The target was the SCP domain of pathogenesis-related protein 1A1 from Solanum lycopersicum.

Target sequence: LNAHNAARRRVGVGPMTWDDGLAAYAQNYANQRADDCGMIHSDGPYGENLAAAFPQLNAAGAVKMWDDEKQWYDYNSNTCAPGKVCGHYTQVVWRKSVRLGCARVRCNSGWVFITCNY

Starting minibinder sequence: GLHKLLQRIGKEAVDAGFPVEMQLSSDGKKAIIKIIDPVSGLIVKNIVLVAASSEKDMERIKKIYRDLGYETEDVKDDDGKPAVKAINKNPPQN

Co-folded model of the target and the binder:
């Protein structure tokens, strides 16, 4: 939560609040991926950012991966540089997303999987 | 999908002693793999996997990444559908 709100504060967007329902959704989905950290979207009704890493990943690290996309994003034209991905960053700072729930799991493969839902 | 290909690339790097970070785009059509030097913490290789819808789409995608300085390779996704593997051995650091 703090890392999302730090990124939002830097661009003048209001903070999110933690949502236990979204967190439960995220935890349930992370548990489904816990064998090998398969990078698959849940295809549910929520916005979703995924990250995986080896040998470690914490919440701040995942948000840094997503926030770093701002370097490729042009706010004035709402465009992303060719060949780049910006959709994780735009989700982090999306003004209309006011609730957050995330989960982290260490998979049986030794990888770490993090998902956030909005 | 891209997840088995992504997992295989990630496993190869991990077996070679490198930390790895992965992301997947919202539509599931792009995956990003960053291979990290365990000593310096710098990114040593950035790999992008892109699902393609046609042979013409393959050529468009390859041109985009070649113009960015990536080396491109024709690959197949988990279902045998066309995809591009783009590798940057001189990636930006962040």
């Amino acid at each position: 939560l703090n890392a999302h709100n730090a990124a939002r504060r830097r661009v003048g967007v209001g903070p999110m609040t933690w949502d236990d329902g979204l967190a439960a959704y995220a935890q349930n989905y992370a548990n489904q991926r816990a064998d090998d950290c398969g990078m698959i979207h849940s295809d549910g009704p929520y916005g979703e950012n995924l990250a995986a890493a080896f040998p470690q990943l914490n919440a701040a690290g995942a948000v840094k991966m997503w926030d770093d996309e701002k370097q490729w994003y042009d706010y004035n034209s709402n465009t992303c540089a060719p060949g780049k991905v910006c959709g994780h960053y735009t989700q982090v700072v999306w003004r209309k997303s006011v609730r957050l729930g995330c989960a982290r799991v260490r998979c049986n493969s030794g990888w770490v999987f993090i998902t956030c839902n909005y | 999908g891209l997840h088995k290909l992504l997992q295989r690339i990630g496993k190869e790097a991990v077996d070679a002693g490198f930390p790895v970070e992965m992301q997947l785009s919202s539509d599931g059509k792009k995956a990003i793999i960053k291979i990290i030097d365990p000593v310096s913490g710098l990114i040593v290789k950035n790999i992008v996997l892109v699902a393609a819808s046609s042979e013409k789409d393959m050529e468009r995608i390859k041109k985009i990444y070649r113009d960015l300085g990536y080396e491109t390779e024709d690959v197949k996704d988990d279902d045998g559908k066309p995809a591009v593997k783009a590798i940057n051995k001189n990636p930006p650091q962040n």

All structures and binding outcomes described here were predicted, not measured.

## Variant 1

The binder mutant combining serine 26 to glutamine with lysine 30 to tyrosine was expected to bind about as well as the parent sequence, the best design at that point. Gln26 formed new hydrogen bonds to the target's Asn49 and Glu48 backbone, and Tyr30 kept the contact with target Val85. Losses elsewhere, including a hydrogen bond to target Glu69, may have offset the gains. Neither replacement was kept.

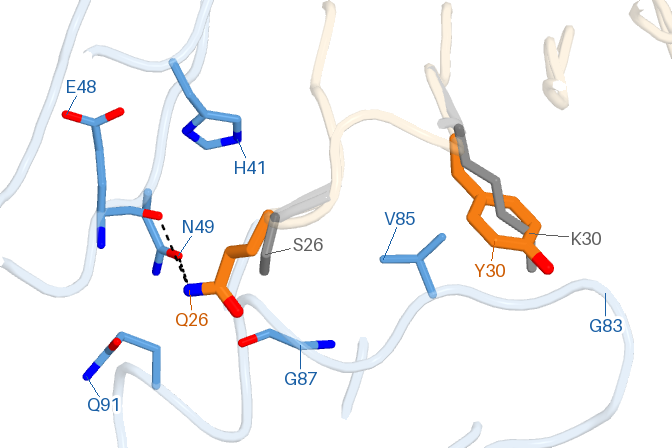
Serine 26 to glutamine and lysine 30 to tyrosine, with old side chains gray, new ones orange and target residues, including Glu48, Asn49 and Val85, blue. In every panel, a dashed line is a polar contact in that particular model; the discussion ignores those that don't recur across predictions.

## Variant 2

In the computational screen, proline 19 to phenylalanine with leucine 24 to valine was predicted to strengthen binding. Both lay in the binder's first strand, where Phe19 still rested on target Pro55, and Val24 exchanged target His41 for Leu50 while retaining Met39. Both new residues suit a β-strand, which may have helped, although their contributions were not separated. Both were carried forward.

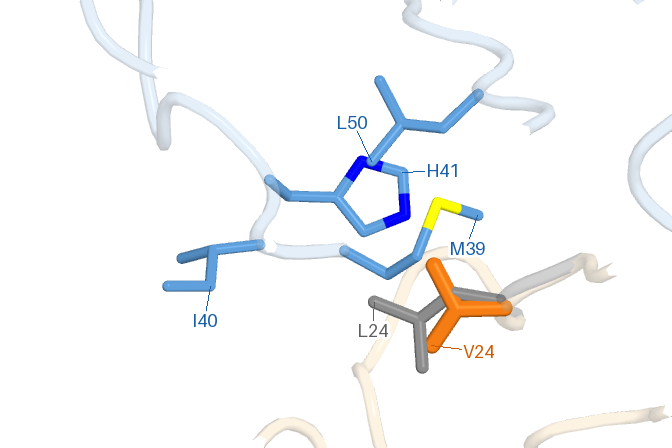
Leucine 24 to valine, beside target Met39, His41 and Leu50.

## Variant 3

After histidine 3 to tyrosine and glutamine 23 to asparagine, modelled binding moved downward, and the pair was dropped. Tyr3, in the first helix, met target Ile40 as histidine had. The shorter Asn23 gave up target Met65 and Glu69 for a hydrogen bond to Trp66 and contact with His88. Either replacement could have been responsible.

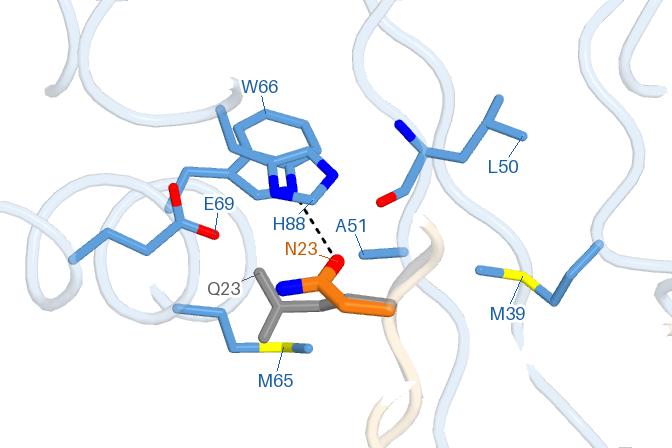
Glutamine 23 to asparagine, among target Met65, Trp66, Glu69 and His88.

## Variant 4

The variant carrying histidine 3 to tryptophan, phenylalanine 19 to valine and isoleucine 64 to serine was predicted to lose much affinity and was discarded. Trp3 left target Ile40 for the stretch from Asp36 to Met39, while Val19 stayed on target Pro55. In the second helix, the small, polar Ser64 lost isoleucine's contact with target Pro82, plausibly part of the cost.

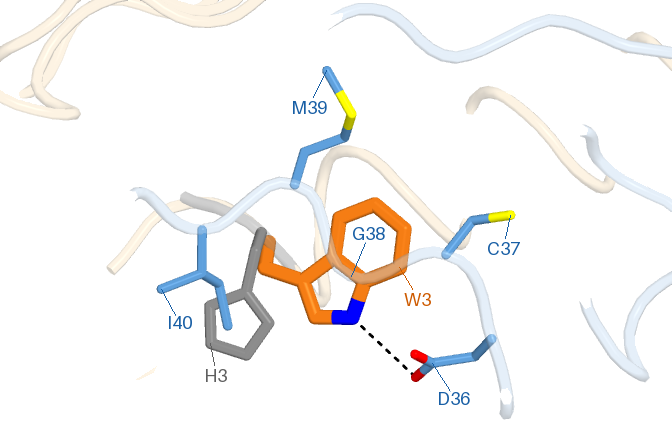
Histidine 3 to tryptophan, along target Asp36 to Ile40.

## Variant 5

With glutamine 23 to tryptophan and tyrosine 65 to asparagine, the design was predicted to bind far less avidly than the parent sequence, which was retained. Trp23 kept its target partners, Met65 and Glu69, and added Trp66 and His88. Asn65, however, hardly reached target Gly83, which tyrosine had both covered and hydrogen-bonded. That loss, or the bulk of Trp23, may explain the decline.

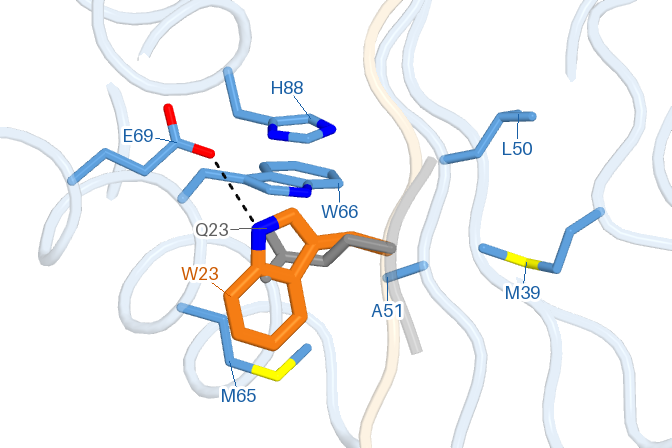
Glutamine 23 to tryptophan, among target Met65, Trp66, Glu69 and His88.

## Variant 6

In the predictions, glutamine 23 to isoleucine appeared to boost binding slightly. This strand position surrendered its hydrogen bond to target Glu69 but now touched Ala51 and His88 as well as Met65. A compact, branched hydrocarbon probably suited this partly nonpolar patch, and Ile23 entered the parent sequence.

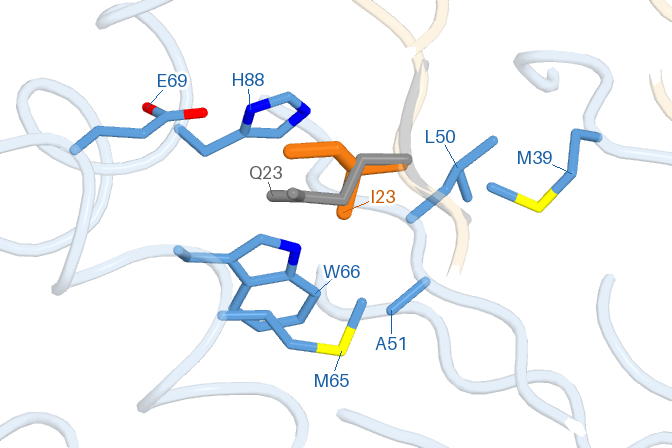
Glutamine 23 to isoleucine, among target Ala51, Met65, Glu69 and His88.

## Variant 7

The leucine 6 to glutamine mutant was expected to bind much as the parent sequence did and was not adopted. From the first helix, glutamine lay against target Met39 as leucine had, suggesting that this contact tolerated a polar group. Binder Ile23 lost touch with target Met65 at no evident cost.

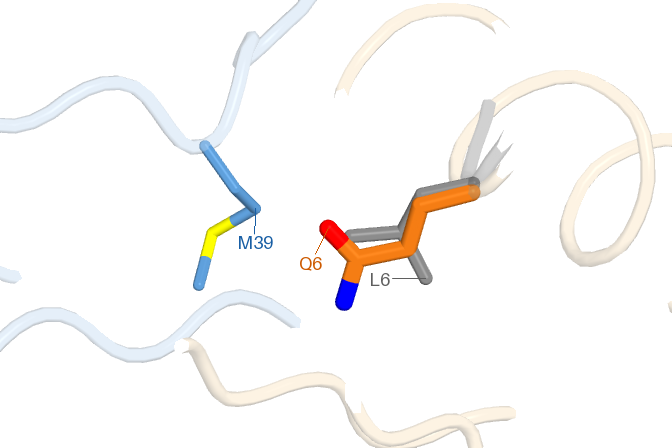
Leucine 6 to glutamine, beside target Met39.

## Variant 8

Together, phenylalanine 19 to asparagine, isoleucine 23 to threonine and serine 26 to methionine were predicted to leave binding essentially unchanged. Asn19 remained on target Pro55, and Thr23 held target Met65 and His88 but not Ala51. Met26 reached target His41 and Glu48. Small gains and losses may have cancelled, and none of the three was kept.

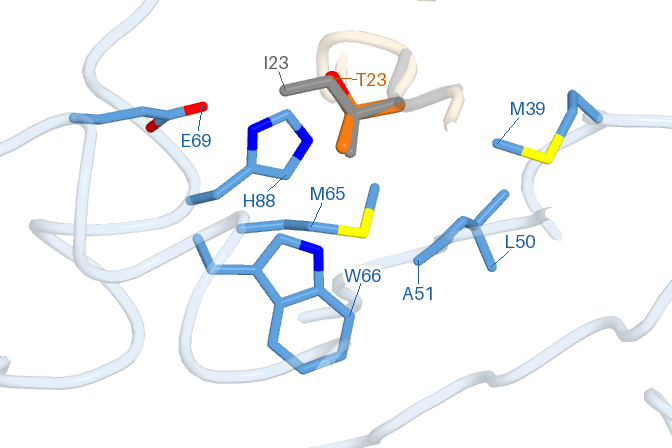
Isoleucine 23 to threonine, among target Ala51, Met65 and His88.

## Variant 9

Modelled binding after leucine 6 to glutamine and serine 26 to methionine moved neither up nor down, so the parent sequence stood. Gln6 again met target Met39. Whereas Ser26 had only grazed target His41, methionine lay against both His41 and Glu48, but extra contact from this binder loop seemed to count for little.

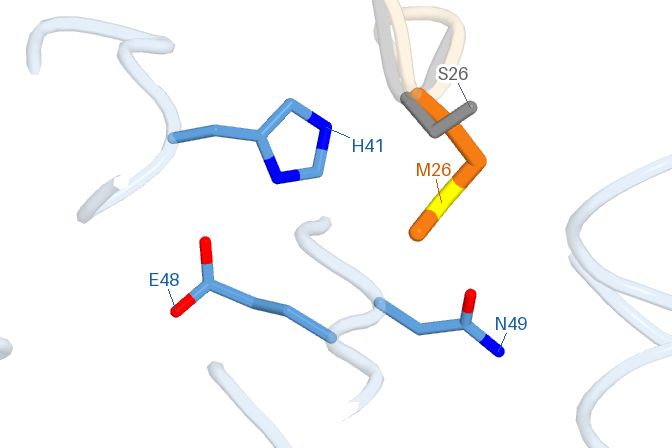
Serine 26 to methionine, near target His41, Glu48 and Asn49.

## Variant 10

The lysine 30 to serine variant was predicted to lose affinity and was set aside. Lysine, on the second strand, had rested against target Val85, which serine scarcely reached. The useful feature of lysine was therefore probably its long hydrocarbon stem.

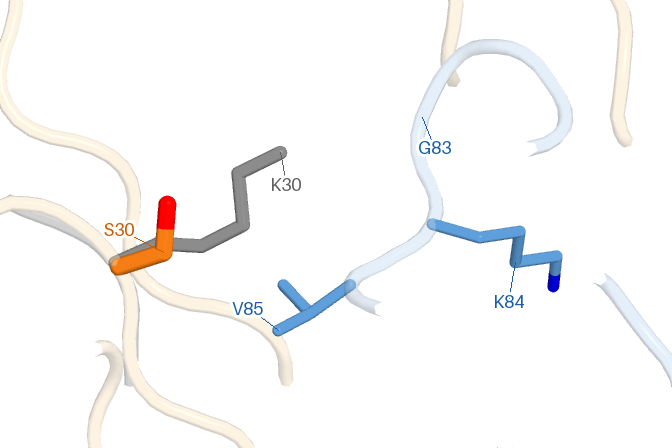
Lysine 30 to serine, beside target Gly83, Lys84 and Val85.

## Variant 11

The isoleucine 64 to phenylalanine variant was computed to bind far less avidly than the parent sequence and was rejected. The ring preserved the contact with target Pro82 and added Gly83, so the contacts did not explain the loss. Its bulk may have disturbed how the second helix sat against this target loop.

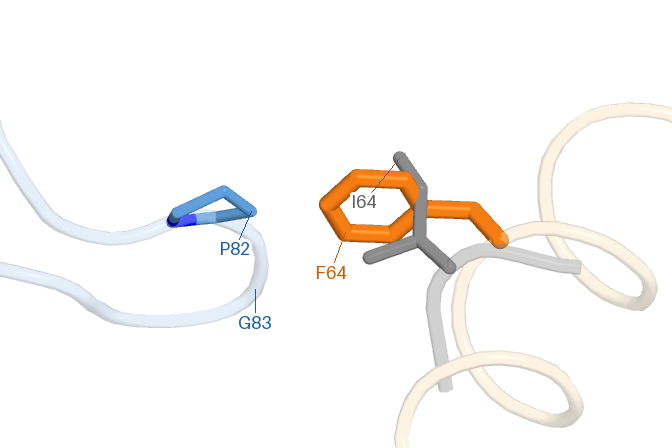
Isoleucine 64 to phenylalanine, beside target Pro82 and Gly83.

## Variant 12

Glutamate 21 to alanine with serine 26 to methionine appeared to compromise predicted binding, and neither was retained. Ala21, in the first strand, still touched target Met65, and Met26 again met target His41 and Glu48. Because Met26 had featured in two neutral variants, shortening Glu21 or removing its charge was the likelier cause, although no lost contact accounted for it.

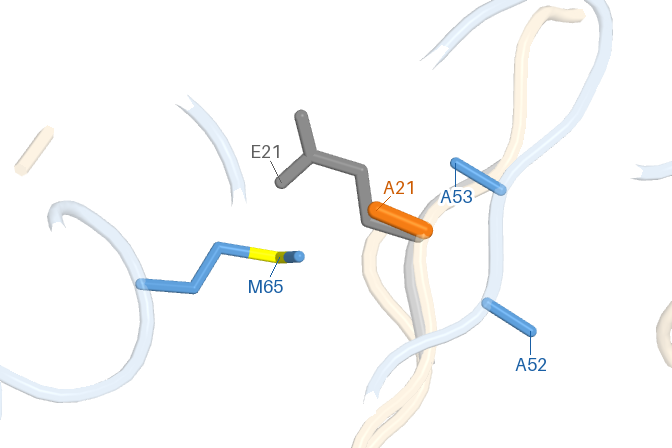
Glutamate 21 to alanine, near target Ala52, Ala53 and Met65.

## Variant 13

The glutamine 7 to methionine mutant was expected to bind about as well as the parent sequence, which remained in place. This first-helix position traded a hydrogen bond with target Asp36 for nonpolar contact with target Trp111, apparently an even exchange.

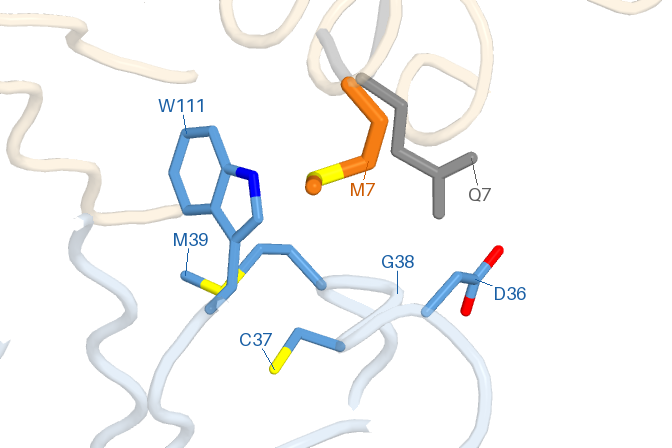
Glutamine 7 to methionine, near target Asp36 and Trp111.

## Variant 14

In the screen, glutamine 7 to tyrosine, phenylalanine 19 to methionine and methionine 22 to tryptophan were predicted to weaken binding greatly and were discarded. Met19 stayed on target Pro55, Tyr7 moved from target Asp36 to Trp111, and Trp22 spread over target Ala52, Ala53 and Phe54 as well as Trp111. Binder Val14 and Val20 both lost contact with that target tryptophan, suggesting that the new rings crowded them out.

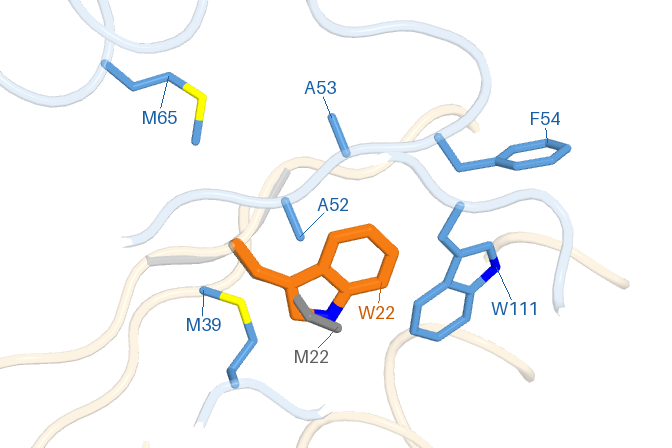
Methionine 22 to tryptophan, among target Ala52, Ala53, Phe54 and Trp111.

## Variant 15

Following glutamine 7 to methionine and lysine 11 to glutamine, modelled binding stayed level, and the pair was not kept. Met7 left target Asp36 for Cys37 and Trp111, while Gln11 hydrogen-bonded to the same tryptophan, which lysine had merely brushed. These additions may only have balanced the lost bond to Asp36.

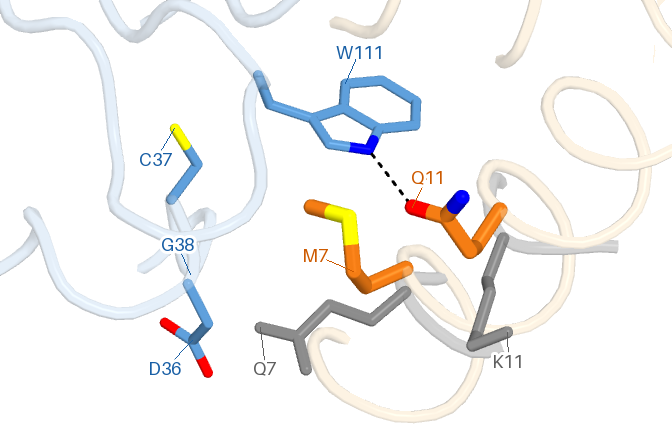
Glutamine 7 to methionine and lysine 11 to glutamine, near target Asp36, Cys37 and Trp111.

## Variant 16

The variant with histidine 3 to tyrosine, leucine 5 to isoleucine and arginine 66 to lysine was expected to lose affinity and was dropped. Positions 5 and 66 made no lasting target contact before or after. Tyr3 kept target Ile40 and added Gly38 and a hydrogen bond to Asp36, but binder Leu6 lost target Met39. The larger ring may have shifted the first helix, although it was never tested alone.

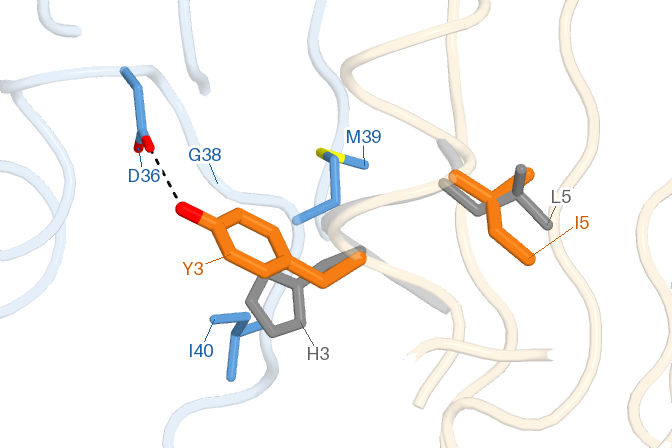
Histidine 3 to tyrosine and leucine 5 to isoleucine, with target Asp36, Gly38, Met39 and Ile40.

## Variant 17

The valine 14 to tryptophan variant was predicted to bind far less avidly than the parent sequence and was rejected. Valine, in the first helix, had nestled against both Phe54 and Trp111 of the target, whereas tryptophan touched only Phe54. Binder Gln7 also lost its hydrogen bond to target Asp36, consistent with an oversized side chain displacing the helix.

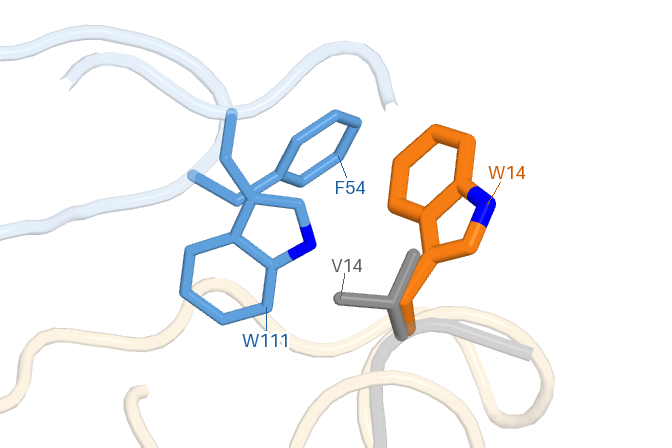
Valine 14 to tryptophan, beside target Phe54 and Trp111.

## Variant 18

Leucine 6 to glutamine, lysine 30 to isoleucine and asparagine 46 to glutamate together appeared to boost computed binding slightly, and all were carried forward. Gln6, previously neutral alone, stayed on target Met39. Ile30 offered target Val85 a wholly nonpolar partner, and Glu46, on the third strand, just reached the oppositely charged target Lys84, which also gained a hydrogen bond from binder Tyr70. Either Ile30 or Glu46 could have supplied the benefit.

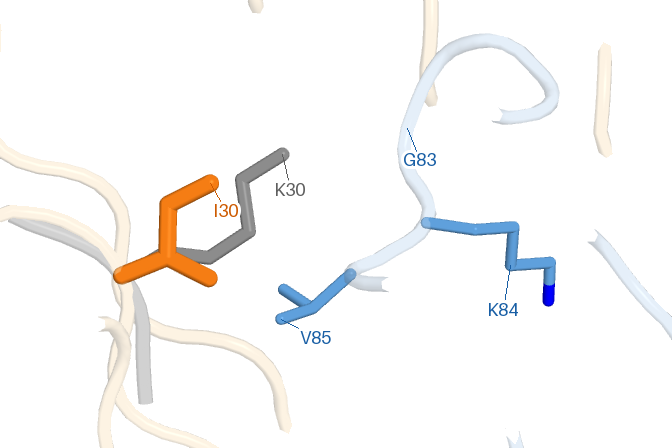
Lysine 30 to isoleucine, beside target Gly83, Lys84 and Val85.

## Variant 19

The mutant combining methionine 22 to phenylalanine with valine 24 to glutamate was expected to bind less avidly than the parent sequence and was not adopted. Phe22 kept methionine's contacts and also leaned on target Ala52. Glu24 hydrogen-bonded to target His41 but lost Leu50. Placing a charge beside target Met39 may have been costly, though the ring could also have contributed.

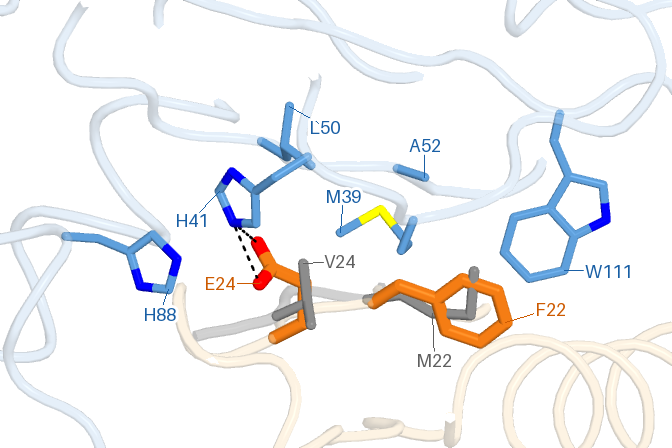
Methionine 22 to phenylalanine and valine 24 to glutamate, among target Met39, His41, Leu50 and Ala52.

## The resulting design

Variant 18 was the best overall and was predicted to bind far better than the starting design, from which it differed by Gln6, Phe19, Ile23, Val24, Ile30 and Glu46.

Final sequence: GLHKLQQRIGKEAVDAGFFVEMIVSSDGKIAIIKIIDPVSGLIVKEIVLVAASSEKDMERIKKIYRDLGYETEDVKDDDGKPAVKAINKNPPQN

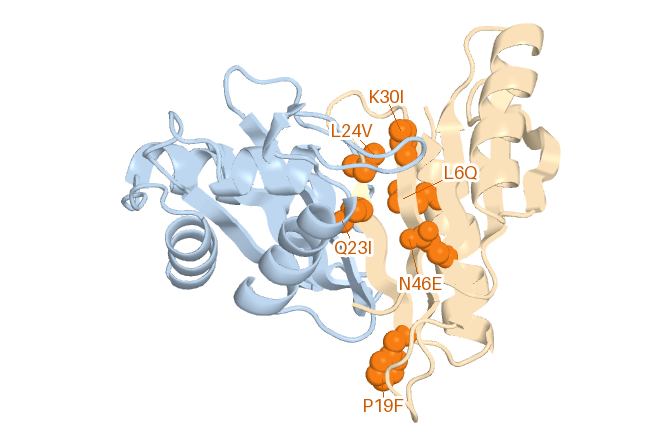
The final complex, with the target pale blue, the binder pale orange and side chains that differ from the start as orange spheres.

The predictions favored an interface built on the binder's first strand, where the backbones of Val20, Met22 and Val24 hydrogen-bonded to target Phe54, Ala52 and His88, respectively. They preferred nonpolar side chains of moderate size at positions 22 to 24, with glutamate retained at 21. Around this strand, they favored a small hydrophobic residue at 14 against target Phe54 and Trp111, and enough hydrocarbon at 30 to reach target Val85. In the second helix, they favored isoleucine at 64 on target Pro82 and tyrosine at 65 on target Gly83. Binder positions 6, 7 and 26 were more permissive.

The clearest things to avoid, each predicted to weaken binding on its own, were large rings at 14 or 64 and serine at 30. Combined replacements also cast doubt on larger rings at 3, aromatic residues at 22 or 23, a charge at 24 and shortened side chains at 21, 64 or 65. Added contacts often brought no predicted benefit, and the target appeared to reward side chains sized to the available space.